The surface we're looking at belongs to TadA, the tRNA(Arg) A34 adenosine deaminase from Actinomycetes. The binder covered one face of a helix, the neighbouring strands, a loop and parts of further helices, a patch where charged side chains lie among small nonpolar areas.

Here is the target: MTADRTTVEHWLAEAIDLATTNVTRGGGPFGALVVRGTEVIARGVNRVTADLDPTAHAEVVAIRTACHTLGDFRLYGCTLISSCEPCPLCLSASLWSRLDRVVYAADRDDAAKAGFADSEFYDVLARPRDTWPLKVDQLRPGTESTPFTTWTTRLDRTDY

And here is the starting design, a helical minibinder of 72 residues: MTLEEFEREVYERFDVPGDPAVDVFFISAEVLERSGGSDEEMAQMIYHYLNAGGFEDPDLRQAIEEYARQFQ

Predicted structure:
Amino acid sequence: MTADRTTVEHWLAEAIDLATTNVTRGGGPFGALVVRGTEVIARGVNRVTADLDPTAHAEVVAIRTACHTLGDFRLYGCTLISSCEPCPLCLSASLWSRLDRVVYAADRDDAAKAGFADSEFYDVLARPRDTWPLKVDQLRPGTESTPFTTWTTRLDRTDY
Amino acid sequence: MTLEEFEREVYERFDVPGDPAVDVFFISAEVLERSGGSDEEMAQMIYHYLNAGGFEDPDLRQAIEEYARQFQ
């Protein structure tokens, strides 16, 4: 069941309230929900500084919690409700989790004004690799394919 | 028992300062209570957190379950 606009706006207000409350408790100004139909499955706030985990964005926390709640690493039928536009990390996490939809309130320009410009990585990723501030190199020791051939021989594997 | 009293009891009784699951649980509960969440919504949120894991201590799980009964 797809939620109507009023319900989605209520969830956005809740995500924003999570974000605001998280600031008063010492975390970054980001909040998120994962919803399915009309039900809120999980909530997340930024835990980067509290957990010393640079990947613990509100969206990632909410997605991880939702997966545990539902007992699946795939979130079919779910929508991510985010206080702010996902950065490339969170958008990729959303894609991997098979979310149906992402809805957000603040955009990347709003976040940048507060000193959070992680969405600049969209511009980095769009440019040729040799222009990136991060050096990414490939070296082939000769055994690099073994994990994949081992994987493909497993008849009991879960494809994802 | 109020949410504030329960939160204080959990942090004082259990060694969970900075625990991600506990911290996010209490922020979520505070926001839901402040926004006028019904007893049903509060119970549903607590049920989802108990199912999500991160509360491996059975005494902590039991304390959360006992707190949840006031909403059922």
């Amino acid at each position: 069941m797809t939620a109507d606009r009023t319900t989605v706006e209520h969830w956005l207000a809740e995500a924003i309230d999570l974000a605001t409350t998280n600031v008063t408790r010492g975390g970054g100004p980001f909040g998120a929900l994962v919803v399915r139909g009309t039900e809120v499955i999980a909530r997340g706030v930024n835990r980067v500084t509290a957990d010393l985990d640079p990947t613990a964005h509100a969206e990632v926390v909410a997605i991880r919690t939702a997966c545990h709640t539902l007992g699946d690493f795939r979130l079919y039928g779910c929508t991510l409700i985010s206080s702010c536009e996902p950065c490339p990390l969170c958008l990729s996490a959303s894609l991997w989790s098979r979310l149906d939809r992402v809805v957000y309130a603040a955009d990347r320009d709003d976040a940048a004004k507060a000193g959070f410009a992680d969405s600049e990585f969209y511009d980095v990723l769009a440019r040729p690799r040799d222009t990136w501030p991060l050096k990414v190199d490939q070296l082939r020791p000769g055994t690099e394919s073994t994990p994949f051939t081992t994987w493909t021989t497993r008849l009991d594997r879960t494809d994802y | 028992m109020t949410l504030e009293e329960f939160e204080r009891e959990v942090y004082e009784r259990f060694d969970v300062p900075g625990d991600p699951a506990v911290d996010v649980f209490f922020i979520s509960a505070e926001v839901l209570e402040r926004s006028g969440g019904s007893d049903e919504e509060m119970a549903q949120m607590i049920y989802h957190y108990l199912n999500a894991g991160g509360f491996e201590d059975p005494d902590l799980r039991q304390a959360i379950e006992e707190y949840a009964r006031q909403f059922q």

Every structure and every change in binding here was predicted, and none was measured. Each mutant was built from, and compared with, the best design so far, which I'll call the reference.

## Val31Phe

Due to Val31Phe, the predicted interaction was severely undermined. Val31, on the binder's second helix, had nestled against the target's Asp17, Leu18 and Thr21. With phenylalanine, no reliable binding arrangement emerged, perhaps because the ring was too large for the space.

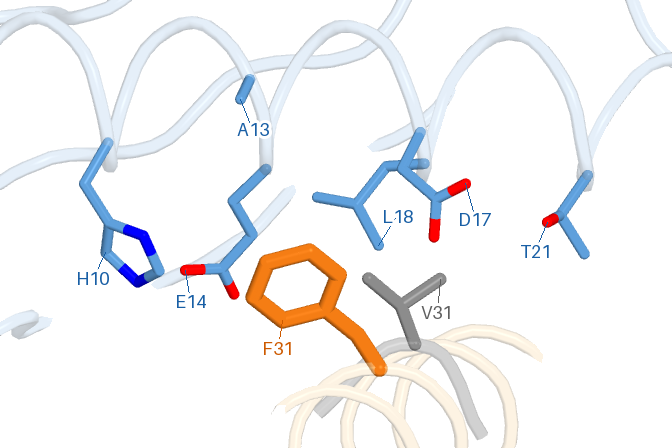
Val31Phe is shown with the old side chain in gray, the new in orange, and target residues including Asp17, Leu18 and Thr21 in blue. Dashes in these pictures mark polar contacts in a single prediction; the text counts only contacts that most of the models share.

## Ala52Tyr

Let's talk about Ala52Tyr. It badly hurt predicted binding. Ala52, on the binder's third helix, had touched the target's Thr69 and hydrogen-bonded through its backbone to His68. The mutant could not be placed with confidence, suggesting that this close approach left little room for a ring.

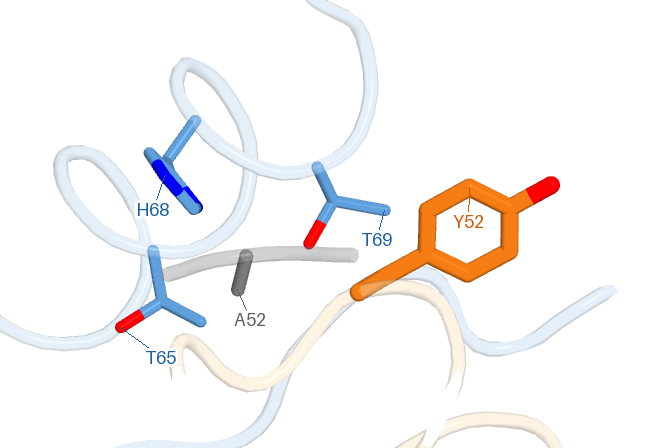
Ala52Tyr appears beside the target's Thr65, His68 and Thr69.

## Val31Ile

It was through Val31Ile that the binder was modified next, and its predicted affinity fell steeply. Valine's fit against the target's Asp17, Leu18 and Thr21 gave way to an uncertain complex. Isoleucine is only one carbon larger, so I'd infer a very snug site.

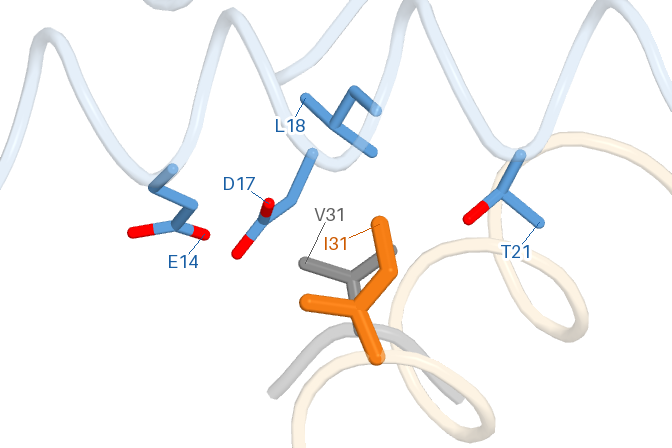
Val31Ile is drawn with the target's Glu14, Asp17, Leu18 and Thr21.

## Asp23Ser and Gln44Lys

Due to Asp23Ser and Gln44Lys together, the modelled interaction was greatly weakened. Asp23, on the binder's second helix, had formed a salt bridge with the target's Arg47, while Gln44, on the third, had hydrogen-bonded to the target's Glu39. No dependable complex remained. Losing the charge pair is a plausible cause, though neither mutation was tried alone.

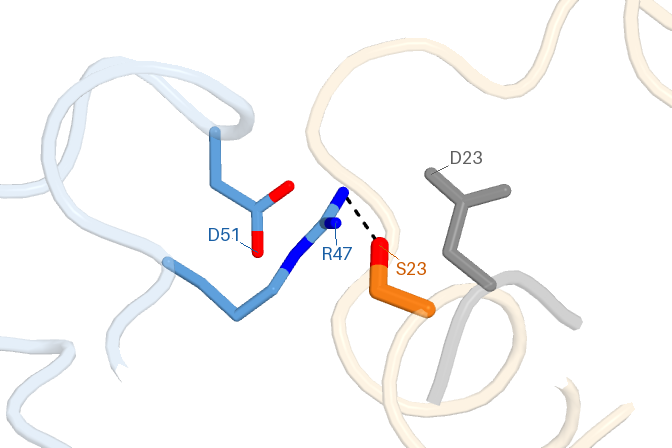
Asp23Ser appears with the target's Arg47 and Asp51.

## Ala52Glu

Let's turn to Ala52Glu. It did great harm to computed binding. Alanine had sat close to the target's His68 and Thr69, whereas the mutant had no convincing placement. Glutamate and tyrosine differ chemically but both outsize alanine, so crowding could explain both results.

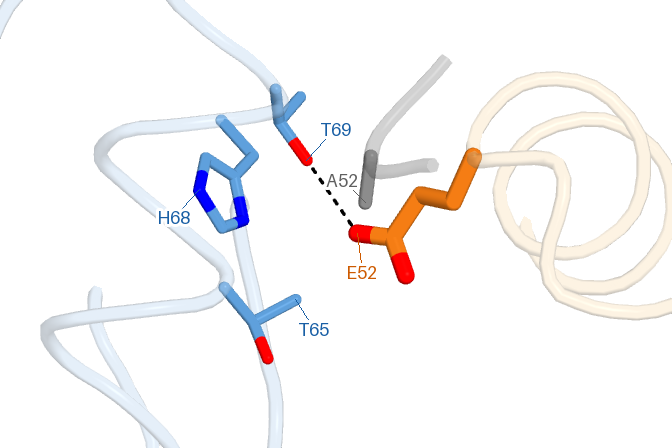
Ala52Glu is shown near the target's Thr65, His68 and Thr69.

## Pro20His and Ser28Met

The binder was modified through Pro20His and Ser28Met, and its expected affinity fell sharply. On its second helix, Pro20 had rested on the target's Asp51, and Ser28 on the target's Arg43. Either larger replacement might have obstructed that helix, but the complex was too uncertain to tell.

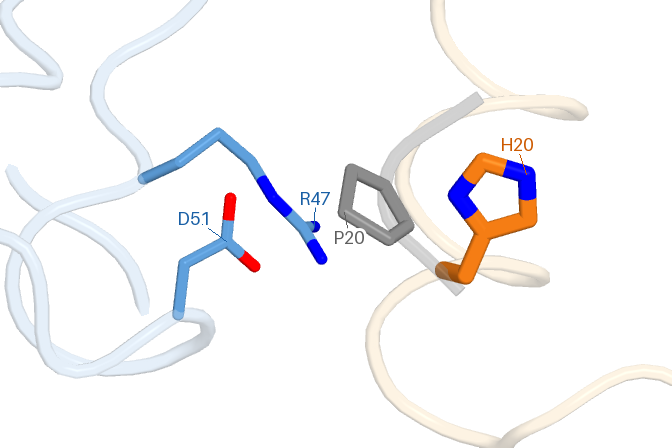
Pro20His is laid onto the earlier design's pose, beside the target's Arg47 and Asp51.

## Glu30Tyr

Due to Glu30Tyr, the predicted interaction was deeply undermined. Glu30, on the binder's second helix, had made a salt bridge with the target's Arg25. Tyrosine cannot supply that negative charge, which may be why no clear binding mode survived.

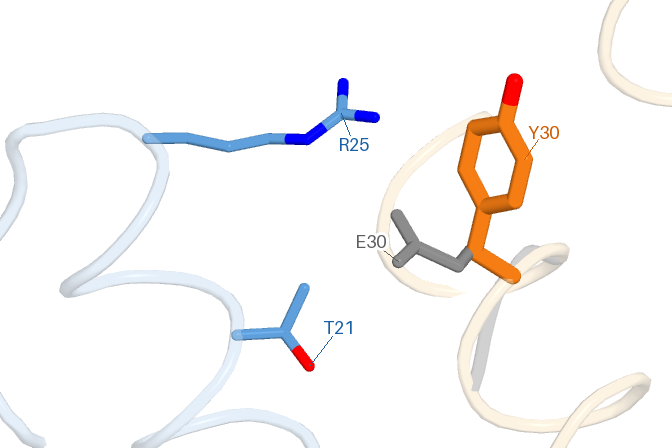
Glu30Tyr appears with the target's Thr21 and Arg25.

## His48Asn

Let's talk about His48Asn. It helped predicted binding, and this mutant replaced the starting design as the reference. His48, on the binder's third helix, had hydrogen-bonded to the target's Glu39, leaned on Ile41 and Thr69, and bonded to Thr69 through its own backbone.

Asparagine gave up Ile41, kept the rest, and added a hydrogen bond to the backbone of the target's Val40. A short amide is well suited to pairing with an exposed strand backbone, and that probably contributed.

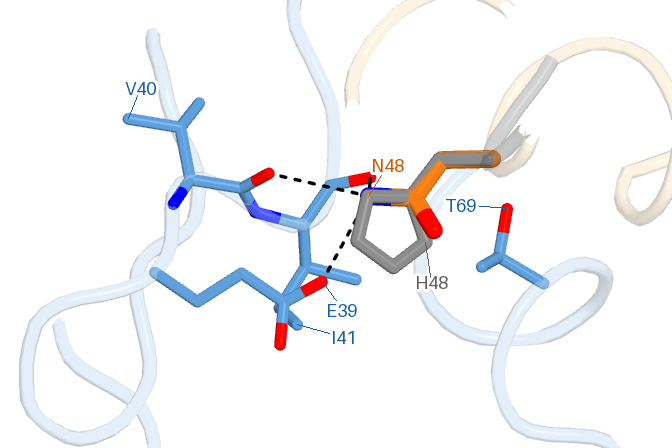
His48Asn is drawn with the target's Glu39, Val40, Ile41 and Thr69.

## Glu7Lys and Glu30Ile

It was through Glu7Lys and Glu30Ile that the binder changed next, and its modelled affinity plunged. Its Glu7, on the first helix, and Glu30 had both formed salt bridges with the target's Arg25. With one charge reversed and the other removed, no trustworthy complex emerged, consistent with that arginine needing acidic partners.

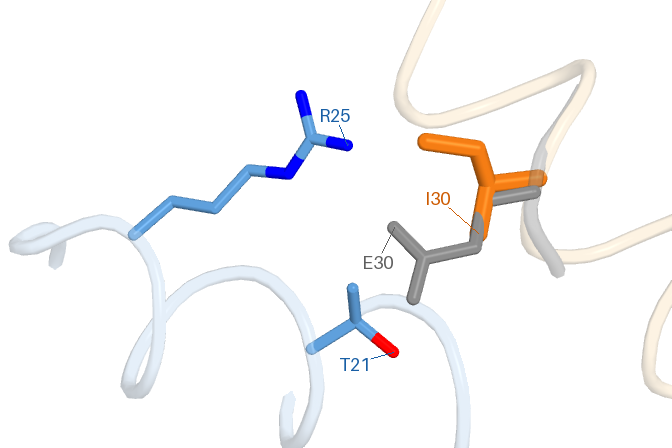
Glu30Ile is overlaid on the earlier design's pose, near the target's Thr21 and Arg25.

## Gln44His

Due to Gln44His, the computed interaction was undermined. Like glutamine, histidine touched and hydrogen-bonded to the target's Glu39. However, the binder's Asn48, a helical turn away, lost its own bond to that glutamate. The cost may therefore have come from disturbing a neighbour.

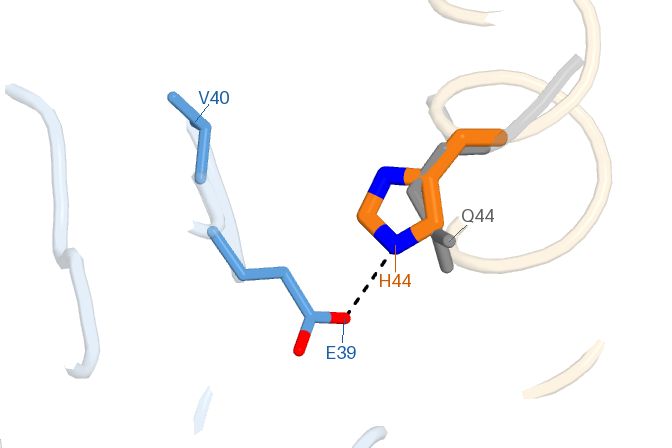
Gln44His appears beside the target's Glu39 and Val40.

## Ser35Arg

Now consider Ser35Arg. It improved predicted binding and joined Asn48 in the reference. Ser35, on the binder's second helix, had made no lasting contact. Arginine lay along the target's Ala13, Glu14 and Asp17, hydrogen-bonded to His10 and formed a salt bridge with Asp17.

Its length and positive charge seem to have suited this acidic stretch of helix, enough to outweigh the binder's Arg34 losing its own bridge to Asp17.

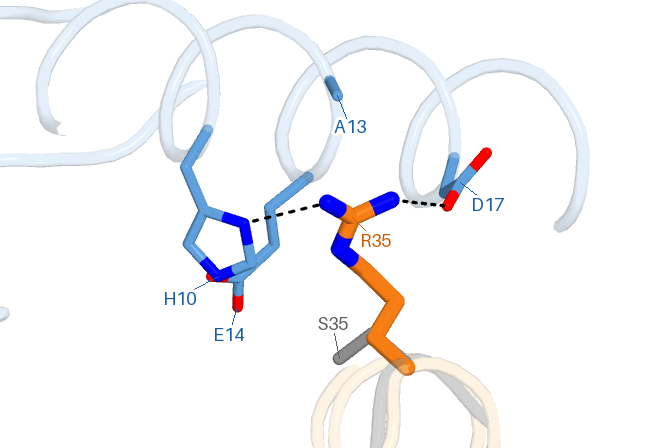
Ser35Arg is shown with the target's His10, Ala13, Glu14 and Asp17.

## Pro20Ser

The binder was modified through Pro20Ser, and its predicted affinity held about steady, so the reference kept proline. Packing against the target's Asp51 was exchanged for hydrogen bonds to Arg47 and Asp51. Such bonds compete with water, which may explain the even trade.

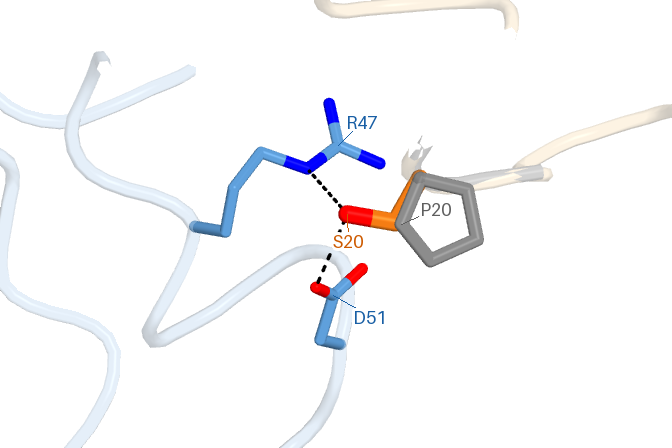
Pro20Ser is drawn beside the target's Arg47 and Asp51.

## Val24Ile

With Val24Ile, the modelled interaction was essentially undisturbed, and the mutation was not carried forward. At this position on the binder's second helix, both side chains rested against the target's Arg47. The extra carbon apparently fitted but added little.

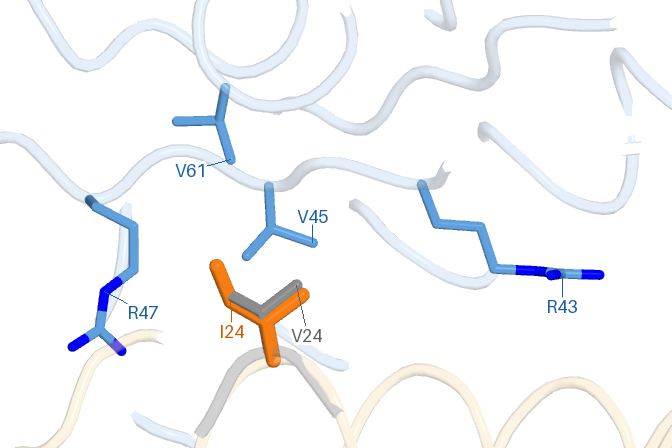
Val24Ile appears among the target's Arg43, Val45, Arg47 and Val61.

## Gln44Lys and Asn48Gln

Let's take Gln44Lys with Asn48Gln. The pair hurt predicted binding. Lysine still touched the target's Glu39, but lost the hydrogen bond and formed no salt bridge despite its charge. Glutamine kept asparagine's contacts and also reached the target's Ile41.

Meanwhile, the binder's Ser28 and Met45 both came away from the target's Arg43. The longer side chains may have shifted the binder, though I can't separate their effects.

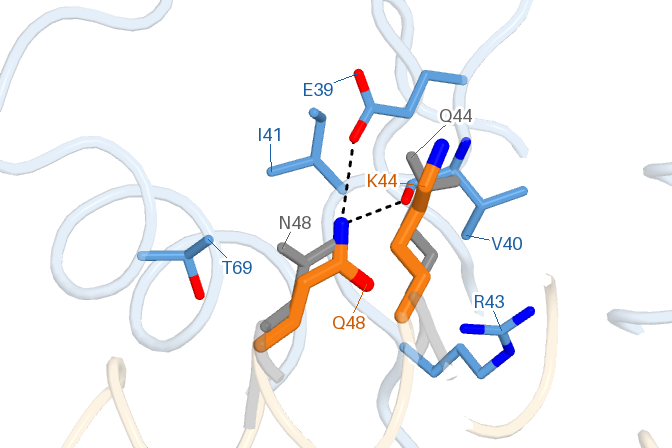
Asn48Gln and Gln44Lys are shown with the target's Glu39, Val40, Ile41, Arg43 and Thr69.

## Asp19Gly and Arg35Asn

It was through Asp19Gly and Arg35Asn that the binder was altered, and its expected affinity fell a long way, leaving no credible complex. The binder's Asp19, in a loop, had only grazed the target's Arg47, whereas Arg35 had engaged the target helix from His10 to Asp17. Asparagine lacks arginine's reach and charge, but glycine could also have loosened the loop.

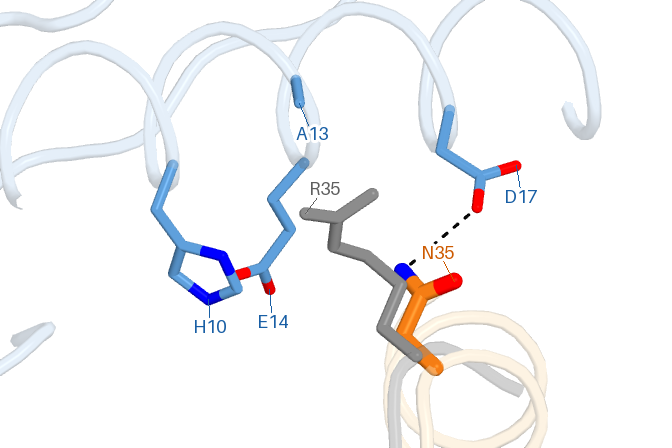
Arg35Asn appears with the target's His10, Ala13, Glu14 and Asp17.

## Val24Tyr

Due to Val24Tyr, the computed interaction was drastically weakened. Valine had lain against the target's Arg47, but with tyrosine the binder's position became uncertain. Since isoleucine was tolerated, this site probably had room for a little growth but not for an aromatic ring.

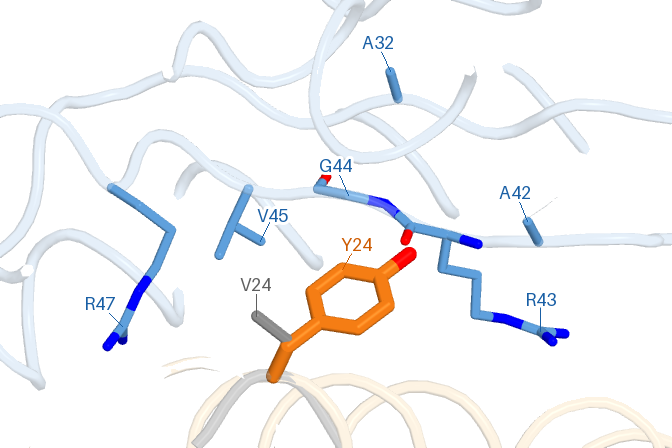
Val24Tyr is laid onto the earlier design's pose, among target residues including Arg43, Gly44, Val45 and Arg47.

## Val31Tyr

Let's talk about Val31Tyr. It hurt predicted binding severely. No well-defined arrangement replaced valine's packing against the target's Asp17, Leu18 and Thr21. Phenylalanine, isoleucine and tyrosine had now all fared alike, pointing to size as the likely limit.

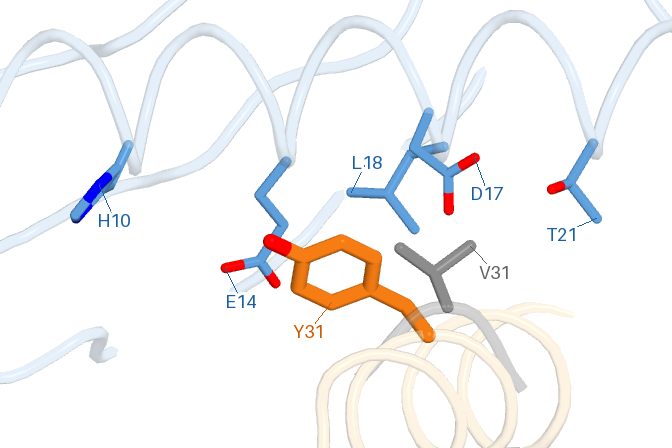
Val31Tyr is drawn with the target's His10, Glu14, Asp17, Leu18 and Thr21.

## Tyr11Leu and Asn51Ala

The binder was modified through Tyr11Leu and Asn51Ala, and its predicted affinity rose, so both entered the reference. Position 11, on the binder's first helix, had no persistent target contact before or after. Position 51, on the third, only brushed the target's His68 and Thr69 in either form. The contacts don't explain the gain, and neither mutation can claim it alone.

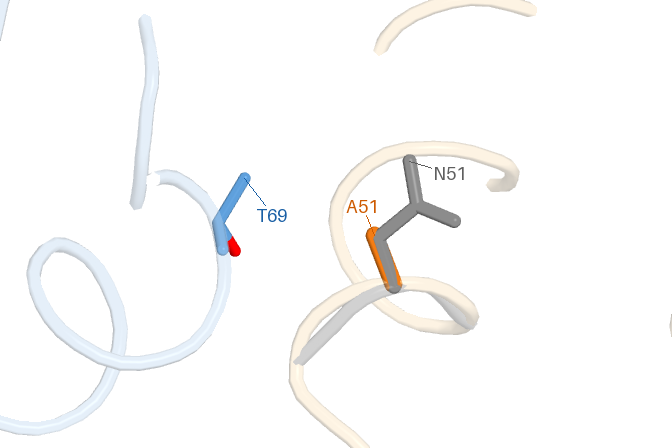
Asn51Ala appears beside the target's Thr69.

## What the predictions favored

That last mutant was the best overall. It carried Tyr11Leu, Ser35Arg, His48Asn and Asn51Ala, had a confidently modelled interface, and was predicted to bind far better than the start.

Here is its sequence: MTLEEFEREVLERFDVPGDPAVDVFFISAEVLERRGGSDEEMAQMIYNYLAAGGFEDPDLRQAIEEYARQFQ

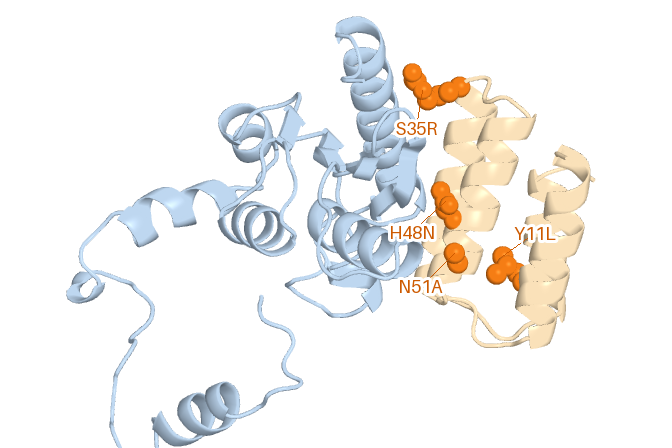
The whole final complex is shown with the target in pale blue, the binder in pale orange, and side chains that differ from the start as orange spheres.

So what did this target want? The predictions favored opposite charges at several of its charged sites: the binder's Glu7 and Glu30 against the target's Arg25, Asp23 against the target's Arg47, and a long, positive Arg35 reaching the target's Asp17 and His10.

Between those sites, they favored close packing by the binder's second helix. Position 31 did best as valine, position 24 accepted valine or isoleucine, and position 20 accepted proline or serine. The binder's Ile27, never varied, covered the target's Thr21, Asn22, Arg25 and Val45.

On the binder's third helix, they favored a short amide at position 48, bonding to the target's Glu39 and the backbone of Val40, with glutamine beside it at 44. In the final model, the binder's Met45 lay against the target's Arg43, and its Tyr49 hydrogen-bonded to that arginine's backbone.

The predictions argued against enlarging the binder's Val31 or Ala52, putting a ring at 24 or 44, and removing the acids that faced the target's arginines. The gains that contacts could explain came from new polar bonds that left the close packing of the second helix intact.